Engineer: The binder covers a pocket lined with aromatic side chains on a SnoaL-like domain-containing protein, along with an acidic loop and a short terminal helix nearby.

The target sequence: MLQELIDRTAIVDAAIAYATALDTRDWQALGGLFAEDACWEYSGSEDRIFGGEAIVARISTSLARFDATHHLNGNHVVTVHGDEAEHTCYYQAQHVRLGLPDGEKFLGGGRYDDRLRRTPDGWRFIHRRITSVWSEGNPAVVTS

The starting minibinder: SEEEQKEAMKEIEELIEAVKKQAKKYDEEPTEENLEETIELINQLFYVLVKNGISPADAKKVLEDAIKDMKNKESKSKLREAIHLMLPR

Here is the predicted structure of the unmutated complex.
Amino acid sequence: MLQELIDRTAIVDAAIAYATALDTRDWQALGGLFAEDACWEYSGSEDRIFGGEAIVARISTSLARFDATHHLNGNHVVTVHGDEAEHTCYYQAQHVRLGLPDGEKFLGGGRYDDRLRRTPDGWRFIHRRITSVWSEGNPAVVTS
Amino acid sequence: SEEEQKEAMKEIEELIEAVKKQAKKYDEEPTEENLEETIELINQLFYVLVKNGISPADAKKVLEDAIKDMKNKESKSKLREAIHLMLPR
């Protein structure tokens, strides 16, 4: 009972910490959320990233293009199975690139589906799958 | 409108073929100029797909399919990285 509440809270906090780390460009904090052998992927894509260091590198390179980002999570569902857990939530991620004439914002909506593992230092992501569902705004914000 | 949808589909089909052609050129001659030209067409195709209501995830699938036949692994990996960067994190 009490341990389950602690675990659910900690897992939701890890998902929130991911969003906060992205938006504040805190790559050390982001790296601390992943197991060393973690996998990170988009649903329906062959492009998978393995390893916490590689995941952070991919995310940091992508976000360097933007003047600001804003990630909001909601509708969290957590299931704890001993020392492993499943988590899902919705996200909305605003991207801002100043100076674009056709609009400076691109908003993406979708879902995270996660697996986590309990460690002595807290819960860590071992798998994050991202399903992009919709977008709004100027797609040129997110092009290379 | 139905006419606007037909025009968009024609533009998308033409951009897909342009990406395939330029990706093949980059595959055969992996210069910085060819890389930049290929990325520019990839950017244009992504833009048109998303502006016409295709999800970013489905747009990525269209782009990955357009470069799937590339034989040079390093060149293909560079294009896949550019495509991957277009999705939210």

Analyst: All structures and binding effects here are computed estimates that still need experimental confirmation. Each step makes replacements in the incumbent, the best binder so far.

Engineer: What's the predicted binding outcome of V50Y?

Analyst: A reduction, so valine stays. In the binder's second helix, V50 rests against target F106 and P139. The tyrosine variant cannot be placed reliably, so crowding by its larger ring is only a guess.

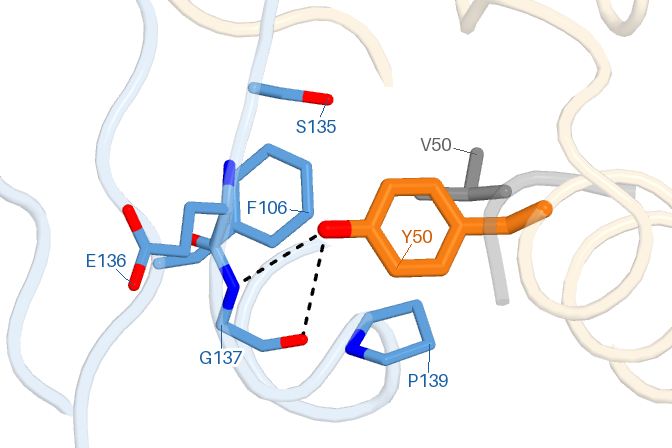
V50Y near target F106 and P139, with the old side chain gray, the new one orange and target residues blue. The close-ups each come from a single predicted structure, whose polar contacts are dashed; the description keeps to bonds found in a majority of the models.

Engineer: Does Y47W with P56S strengthen or weaken the complex?

Analyst: The prediction is a much weaker complex, and neither is kept. Binder Y47 lies against target P139 and A140, while P56, in the binder's third helix, meets target S135. The variant has no dependable pose, and the effects of enlarging one ring and removing the other cannot be separated.

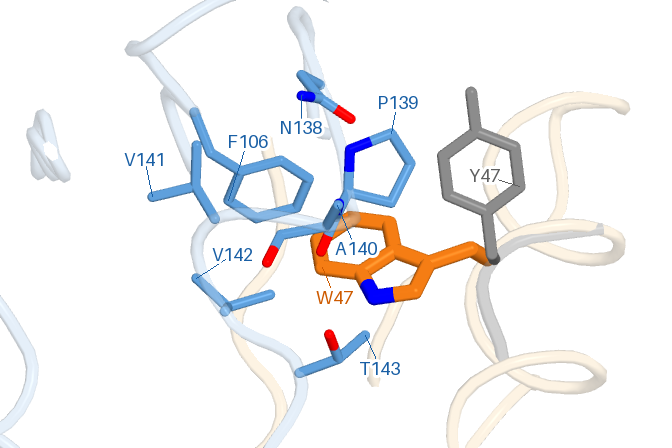
Y47W, laid onto the earlier design's pose, near target P139 and A140.

Engineer: Would P56R with K61G likely compromise the binder's hold?

Analyst: Yes, the modelled hold suffers severely, so both are dropped. Binder P56 sits against target S135, and binder K61 only grazes target G44. The new contacts are uncertain. Losing a rigid proline and adding a flexible glycine could each unsettle the third helix.

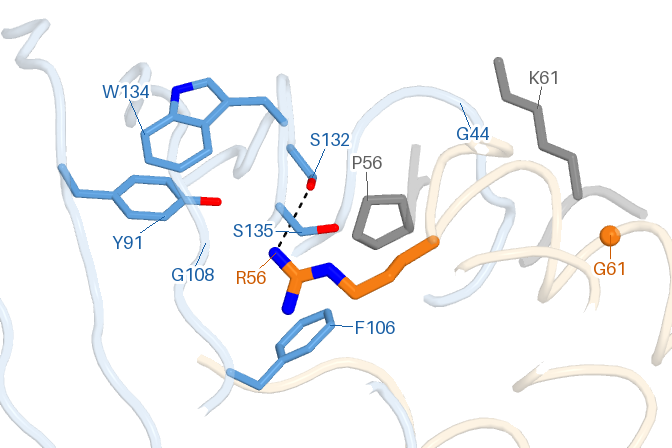
P56R and K61G near target G44, W134 and S135.

Engineer: Assess whether Q22E damages binding.

Analyst: It doesn't; predicted binding is stable. Neither side chain at this first-helix position keeps contact with the target, which probably explains why the added charge matters little. The incumbent stands.

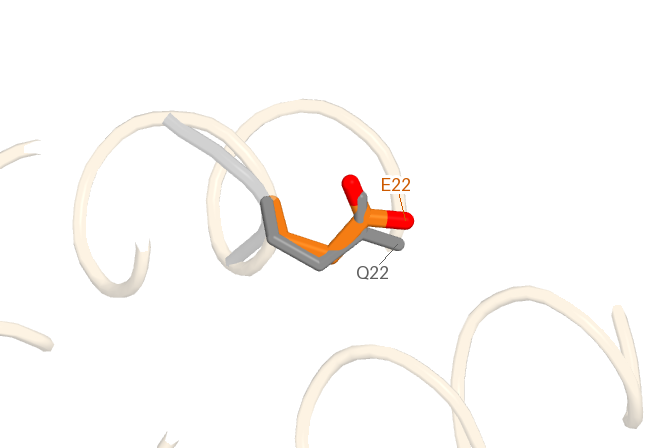
Q22E, with no target residue close enough to be drawn.

Engineer: What outcome is expected from A82L?

Analyst: No meaningful shift, so alanine stays. Both residues, in the binder's fourth helix, merely brush target S144, and the larger leucine finds nothing more to grip.

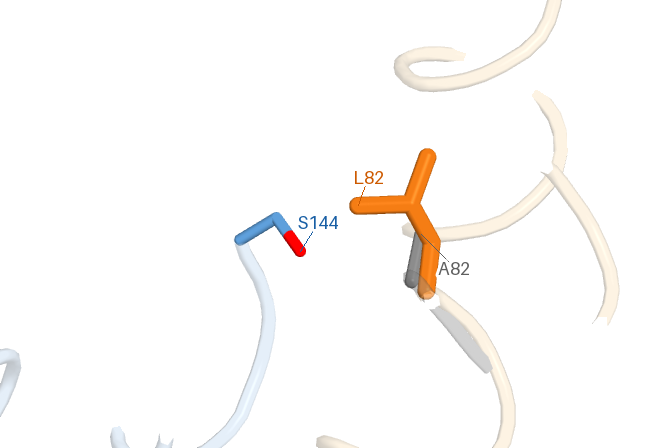
A82L beside target S144.

Engineer: Does L85M strengthen or weaken the modelled complex?

Analyst: It does neither, and leucine stays. At this fourth-helix position, both lie against target T61 and S62 and hydrogen-bond through their backbone to target R65. One nonpolar side chain seems to stand in for the other.

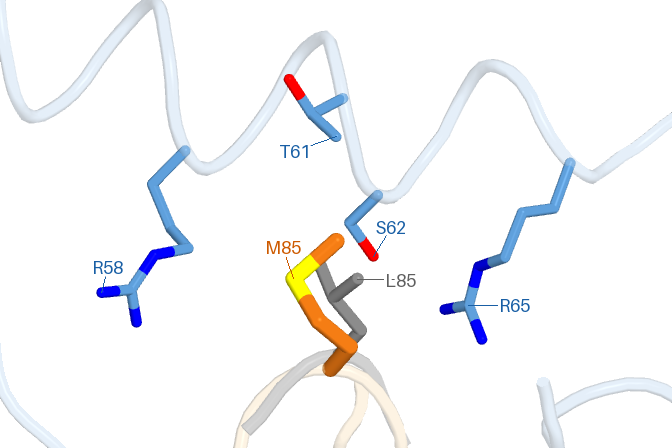
L85M near target T61, S62 and R65.

Engineer: Would R89Q likely compromise the hold?

Analyst: Unlikely; the hold is predicted to tighten, and Q89 enters the incumbent. Like arginine, glutamine at the binder's tip nestles against target W40, I59 and S62, hydrogen-bonds to target Y42 and S62, and reaches target Y18 and Y112 with backbone hydrogen bonds. A shorter, uncharged side chain may suit this partly nonpolar pocket better. Elsewhere, binder R80 now touches target D47, and binder H84 hydrogen-bonds to target S45.

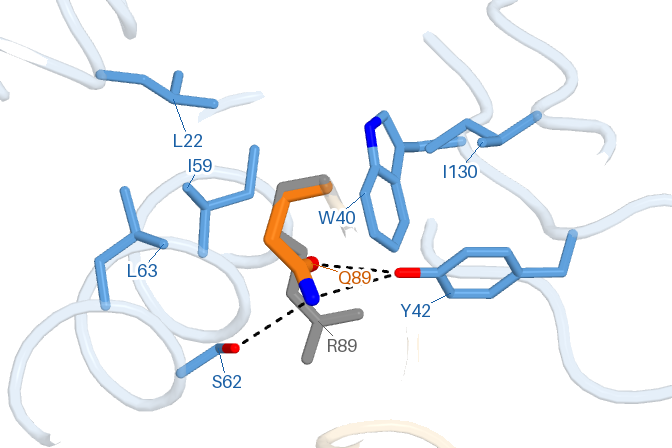
R89Q among target W40, Y42, I59 and S62.

Engineer: Assess whether Q89H damages binding.

Analyst: It doesn't; computed binding improves, and H89 is carried forward. Histidine keeps glutamine's packing partners and adds target R58, though hydrogen bonds to target Y42 and Y112 drop out. Its flat ring may fill the pocket better. Binder K60 also gains a salt bridge to target D47, and binder E64 engages target S45 and E46, while the contacts just gained by binder R80 and H84 lapse.

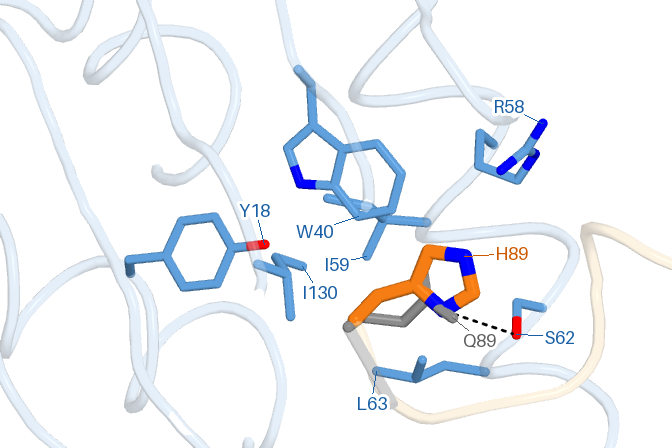
Q89H among target Y18, W40, R58, I59 and S62.

Engineer: What's the binding outcome of V50M with E64R?

Analyst: A large predicted reduction, so neither is kept. In the third helix, binder E64 hydrogen-bonds to target S45 and the E46 backbone, despite that residue's like charge. Arginine trades these for a salt bridge to target D47. Binder M50 keeps target P139 but loses F106. Either replacement could be responsible, and the new charge pairing does not rescue the variant.

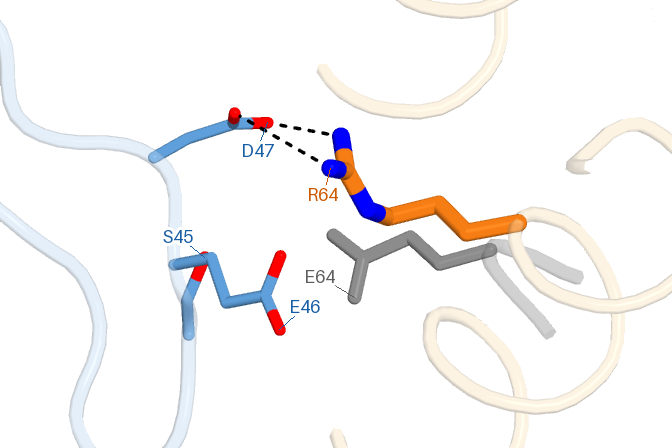
E64R beside target S45, E46 and D47.

Engineer: Does P88S strengthen or weaken the complex?

Analyst: It weakens the modelled complex greatly, so proline stays. In the binder's tail, P88 presses against target H95. Serine touches target Y91 instead and keeps the backbone hydrogen bond to target Y42. Proline probably both fills space and stiffens the tail. Binder K60 and E64 also lose contacts with the target's acidic loop.

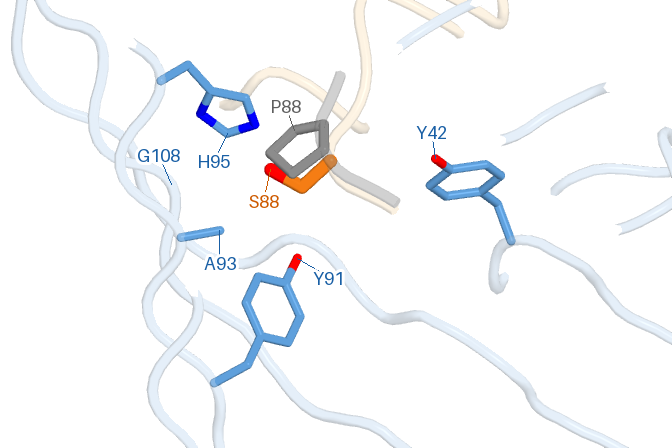
P88S near target Y42, Y91 and H95.

Engineer: Would M86Q likely compromise the hold?

Analyst: Yes, a severe loss is predicted, and methionine stays. Late in the fourth helix, binder M86 only skims target R65, V142 and T143, while glutamine settles against T143. Those contacts don't explain so large a loss. A polar amide may be costly to bury here, and the salt bridge from binder K60 to target D47 also disappears.

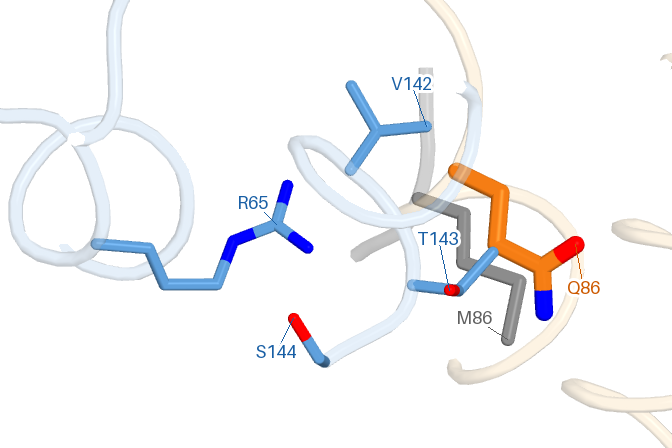
M86Q near target R65, V142 and T143.

Engineer: Assess whether N43H damages binding.

Analyst: It doesn't; binding is expected to hold steady, and asparagine stays. In the second helix, binder N43 touches target T143 and S144 and hydrogen-bonds to the latter's backbone. Histidine shifts that bond to the target's T143 backbone, apparently an even trade. Binder K60 loses its salt bridge here too, so that bridge seems dispensable.

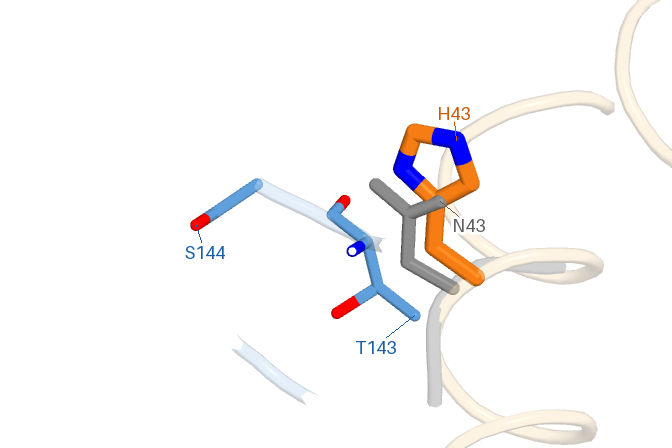
N43H beside target T143 and S144.

Engineer: What's the predicted outcome of V50A?

Analyst: A reduction, so valine remains. Alanine still reaches target P139 but no longer F106. Since tyrosine also fares worse, this spot seems to prefer a medium-sized nonpolar side chain.

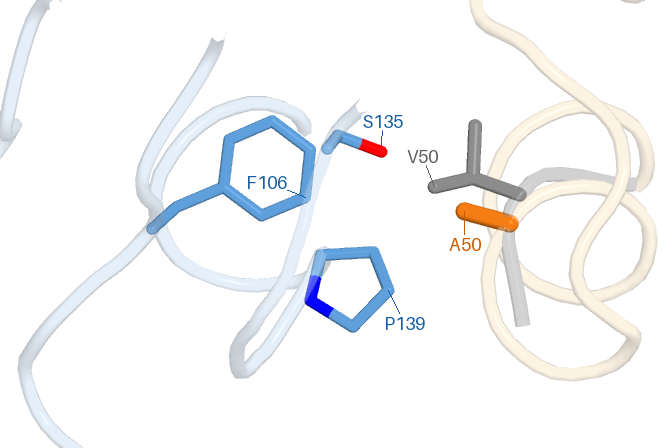
V50A near target F106 and P139.

Engineer: Does R80Y strengthen or weaken the complex?

Analyst: It strengthens the predicted complex, and Y80 joins the incumbent. In the fourth helix, binder R80 forms a salt bridge with target E46, whereas tyrosine lies against target D47. A broad ring may cover this loop better than a flexible charged chain. Binder K60 also gains contacts with target Y42 and the S43 backbone, while binder F46 and K51 lose touch with target V142 and P139, respectively.

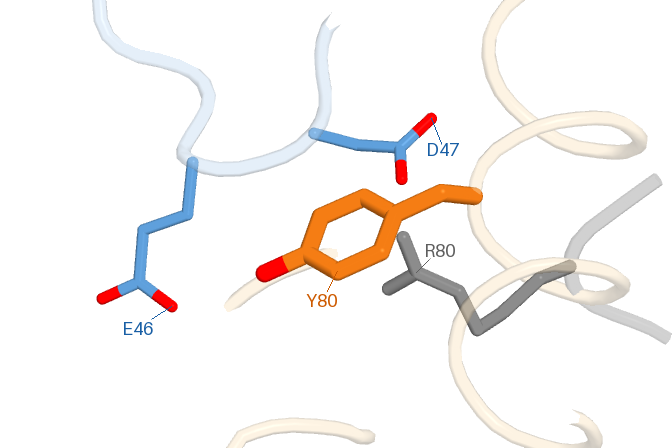
R80Y beside target E46 and D47.

Engineer: Would Y47L with M86I likely compromise the hold?

Analyst: Yes, the computed hold is far weaker, and both are dropped. Binder L47 keeps tyrosine's partners, target P139 and A140, and adds T143. In this incumbent, binder M86 rests on target V142 and T143, but isoleucine reaches only V142. Losing the aromatic ring or methionine's reach could matter, though neither is isolated.

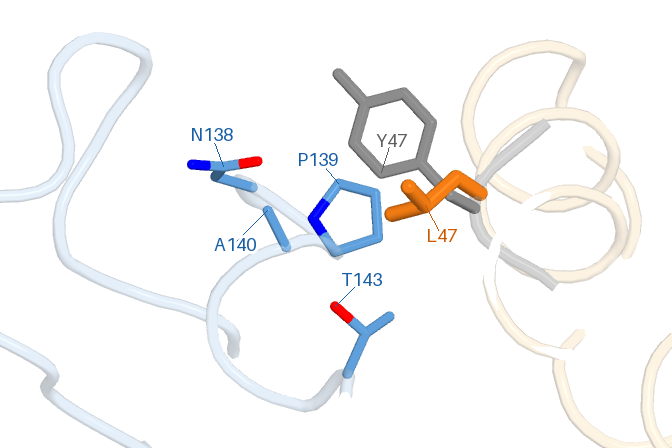
Y47L near target P139, A140 and T143.

Engineer: Assess whether A57G with L85M damages binding.

Analyst: It doesn't; predicted binding improves, and both are carried forward. In the third helix, binder A57 hardly reaches target S132, while glycine forms a backbone-to-backbone hydrogen bond with it, perhaps because losing the methyl allows a closer approach. Binder M85 keeps leucine's contacts and adds packing against target R65. Binder H89 regains its hydrogen bond to target Y42 and touches target L63. L85M alone is neutral in an earlier incumbent, which points toward glycine without settling the credit.

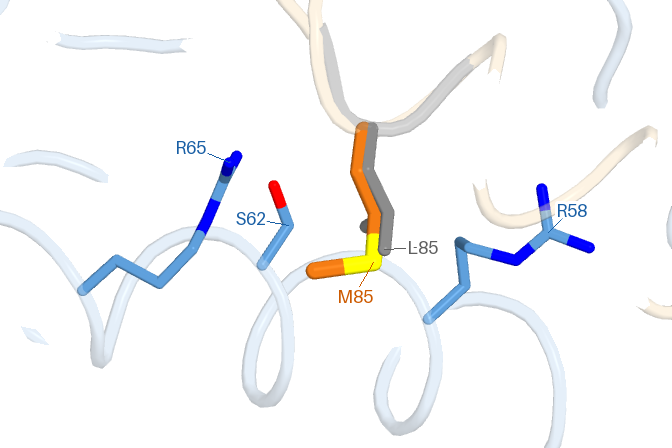
L85M near target R58, S62 and R65.

Engineer: What's the binding outcome of N43K?

Analyst: No meaningful shift is predicted, so the incumbent stands. Lysine still leans on target T143 but loses asparagine's hydrogen bond to its backbone, suggesting that bond contributes little.

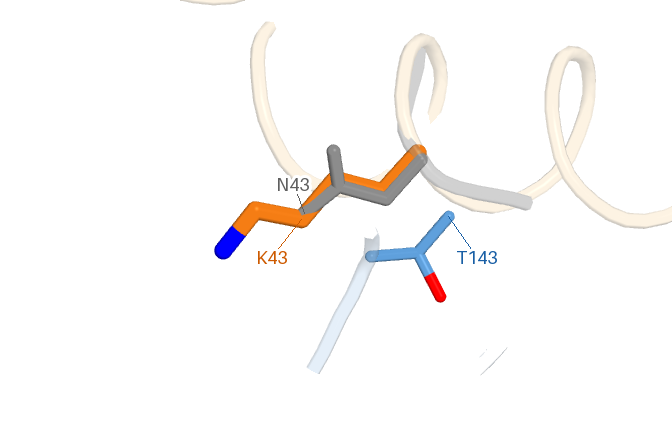
N43K beside target T143.

Engineer: Does N43K with M85F strengthen or weaken the complex?

Analyst: It does neither in the prediction, so the pair is not kept. Binder K43 again lacks the hydrogen bond. Binder F85 trades packing against target R65 for R58 and T61, keeping the S62 contact and its backbone bond to R65. Binder E81 gains a salt bridge to target R58, with no evident net benefit.

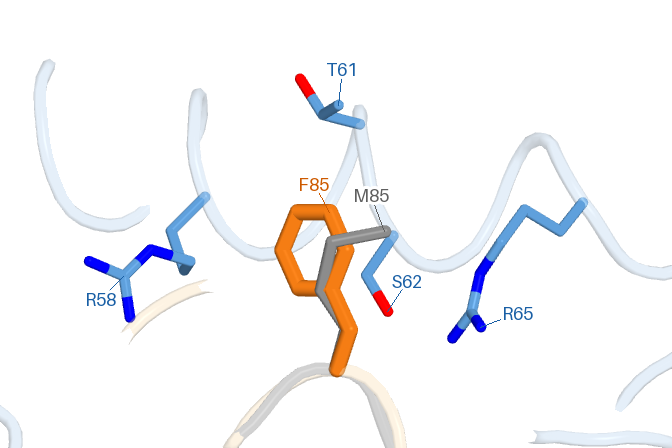
M85F near target R58, T61, S62 and R65.

Engineer: Which design comes out best overall?

Analyst: The incumbent carrying A57G, R80Y, L85M and R89H, which is predicted to bind far better than the start and has a confidently modelled interface.

Its sequence: SEEEQKEAMKEIEELIEAVKKQAKKYDEEPTEENLEETIELINQLFYVLVKNGISPGDAKKVLEDAIKDMKNKESKSKLYEAIHMMLPH

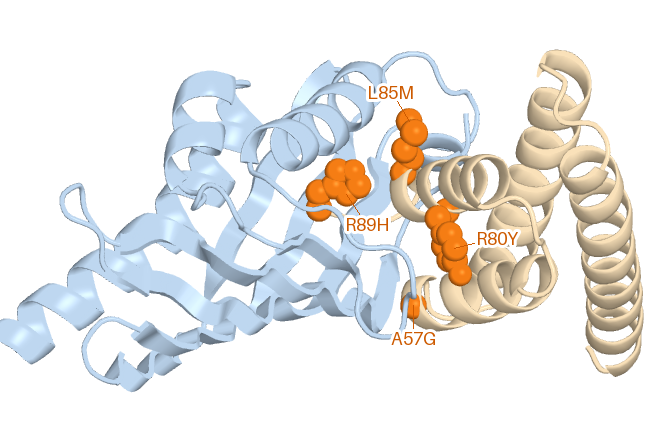
The whole final complex, with the target pale blue, the binder pale orange and side chains that differ from the start as orange spheres.

Engineer: What does this target want from a binder?

Analyst: The predictions favor a tail seated in the pocket, with binder P88 against target Y91 and H95, and binder H89 among target W40, I59, S62 and L63. At that tip, histidine outranks glutamine, which outranks arginine. They also favor binder Y80 over the acidic loop and, as a pair, binder G57 beside target S132 and binder M85 against target R65.

Along the target's terminal helix, they favor nonpolar cover, with binder V50 on target P139 and binder M86 on target V142 and T143. Binder Y47 and P56 are worth keeping, although the evidence comes only from paired replacements. Binder positions 43 and 85 tolerate some variety, while the replacements at 22 and 82 matter little.

The predictions argue against serine at binder position 88, glutamine at 86, and a much smaller or larger side chain at 50. They also give little reason to chase salt bridges at the expense of close packing.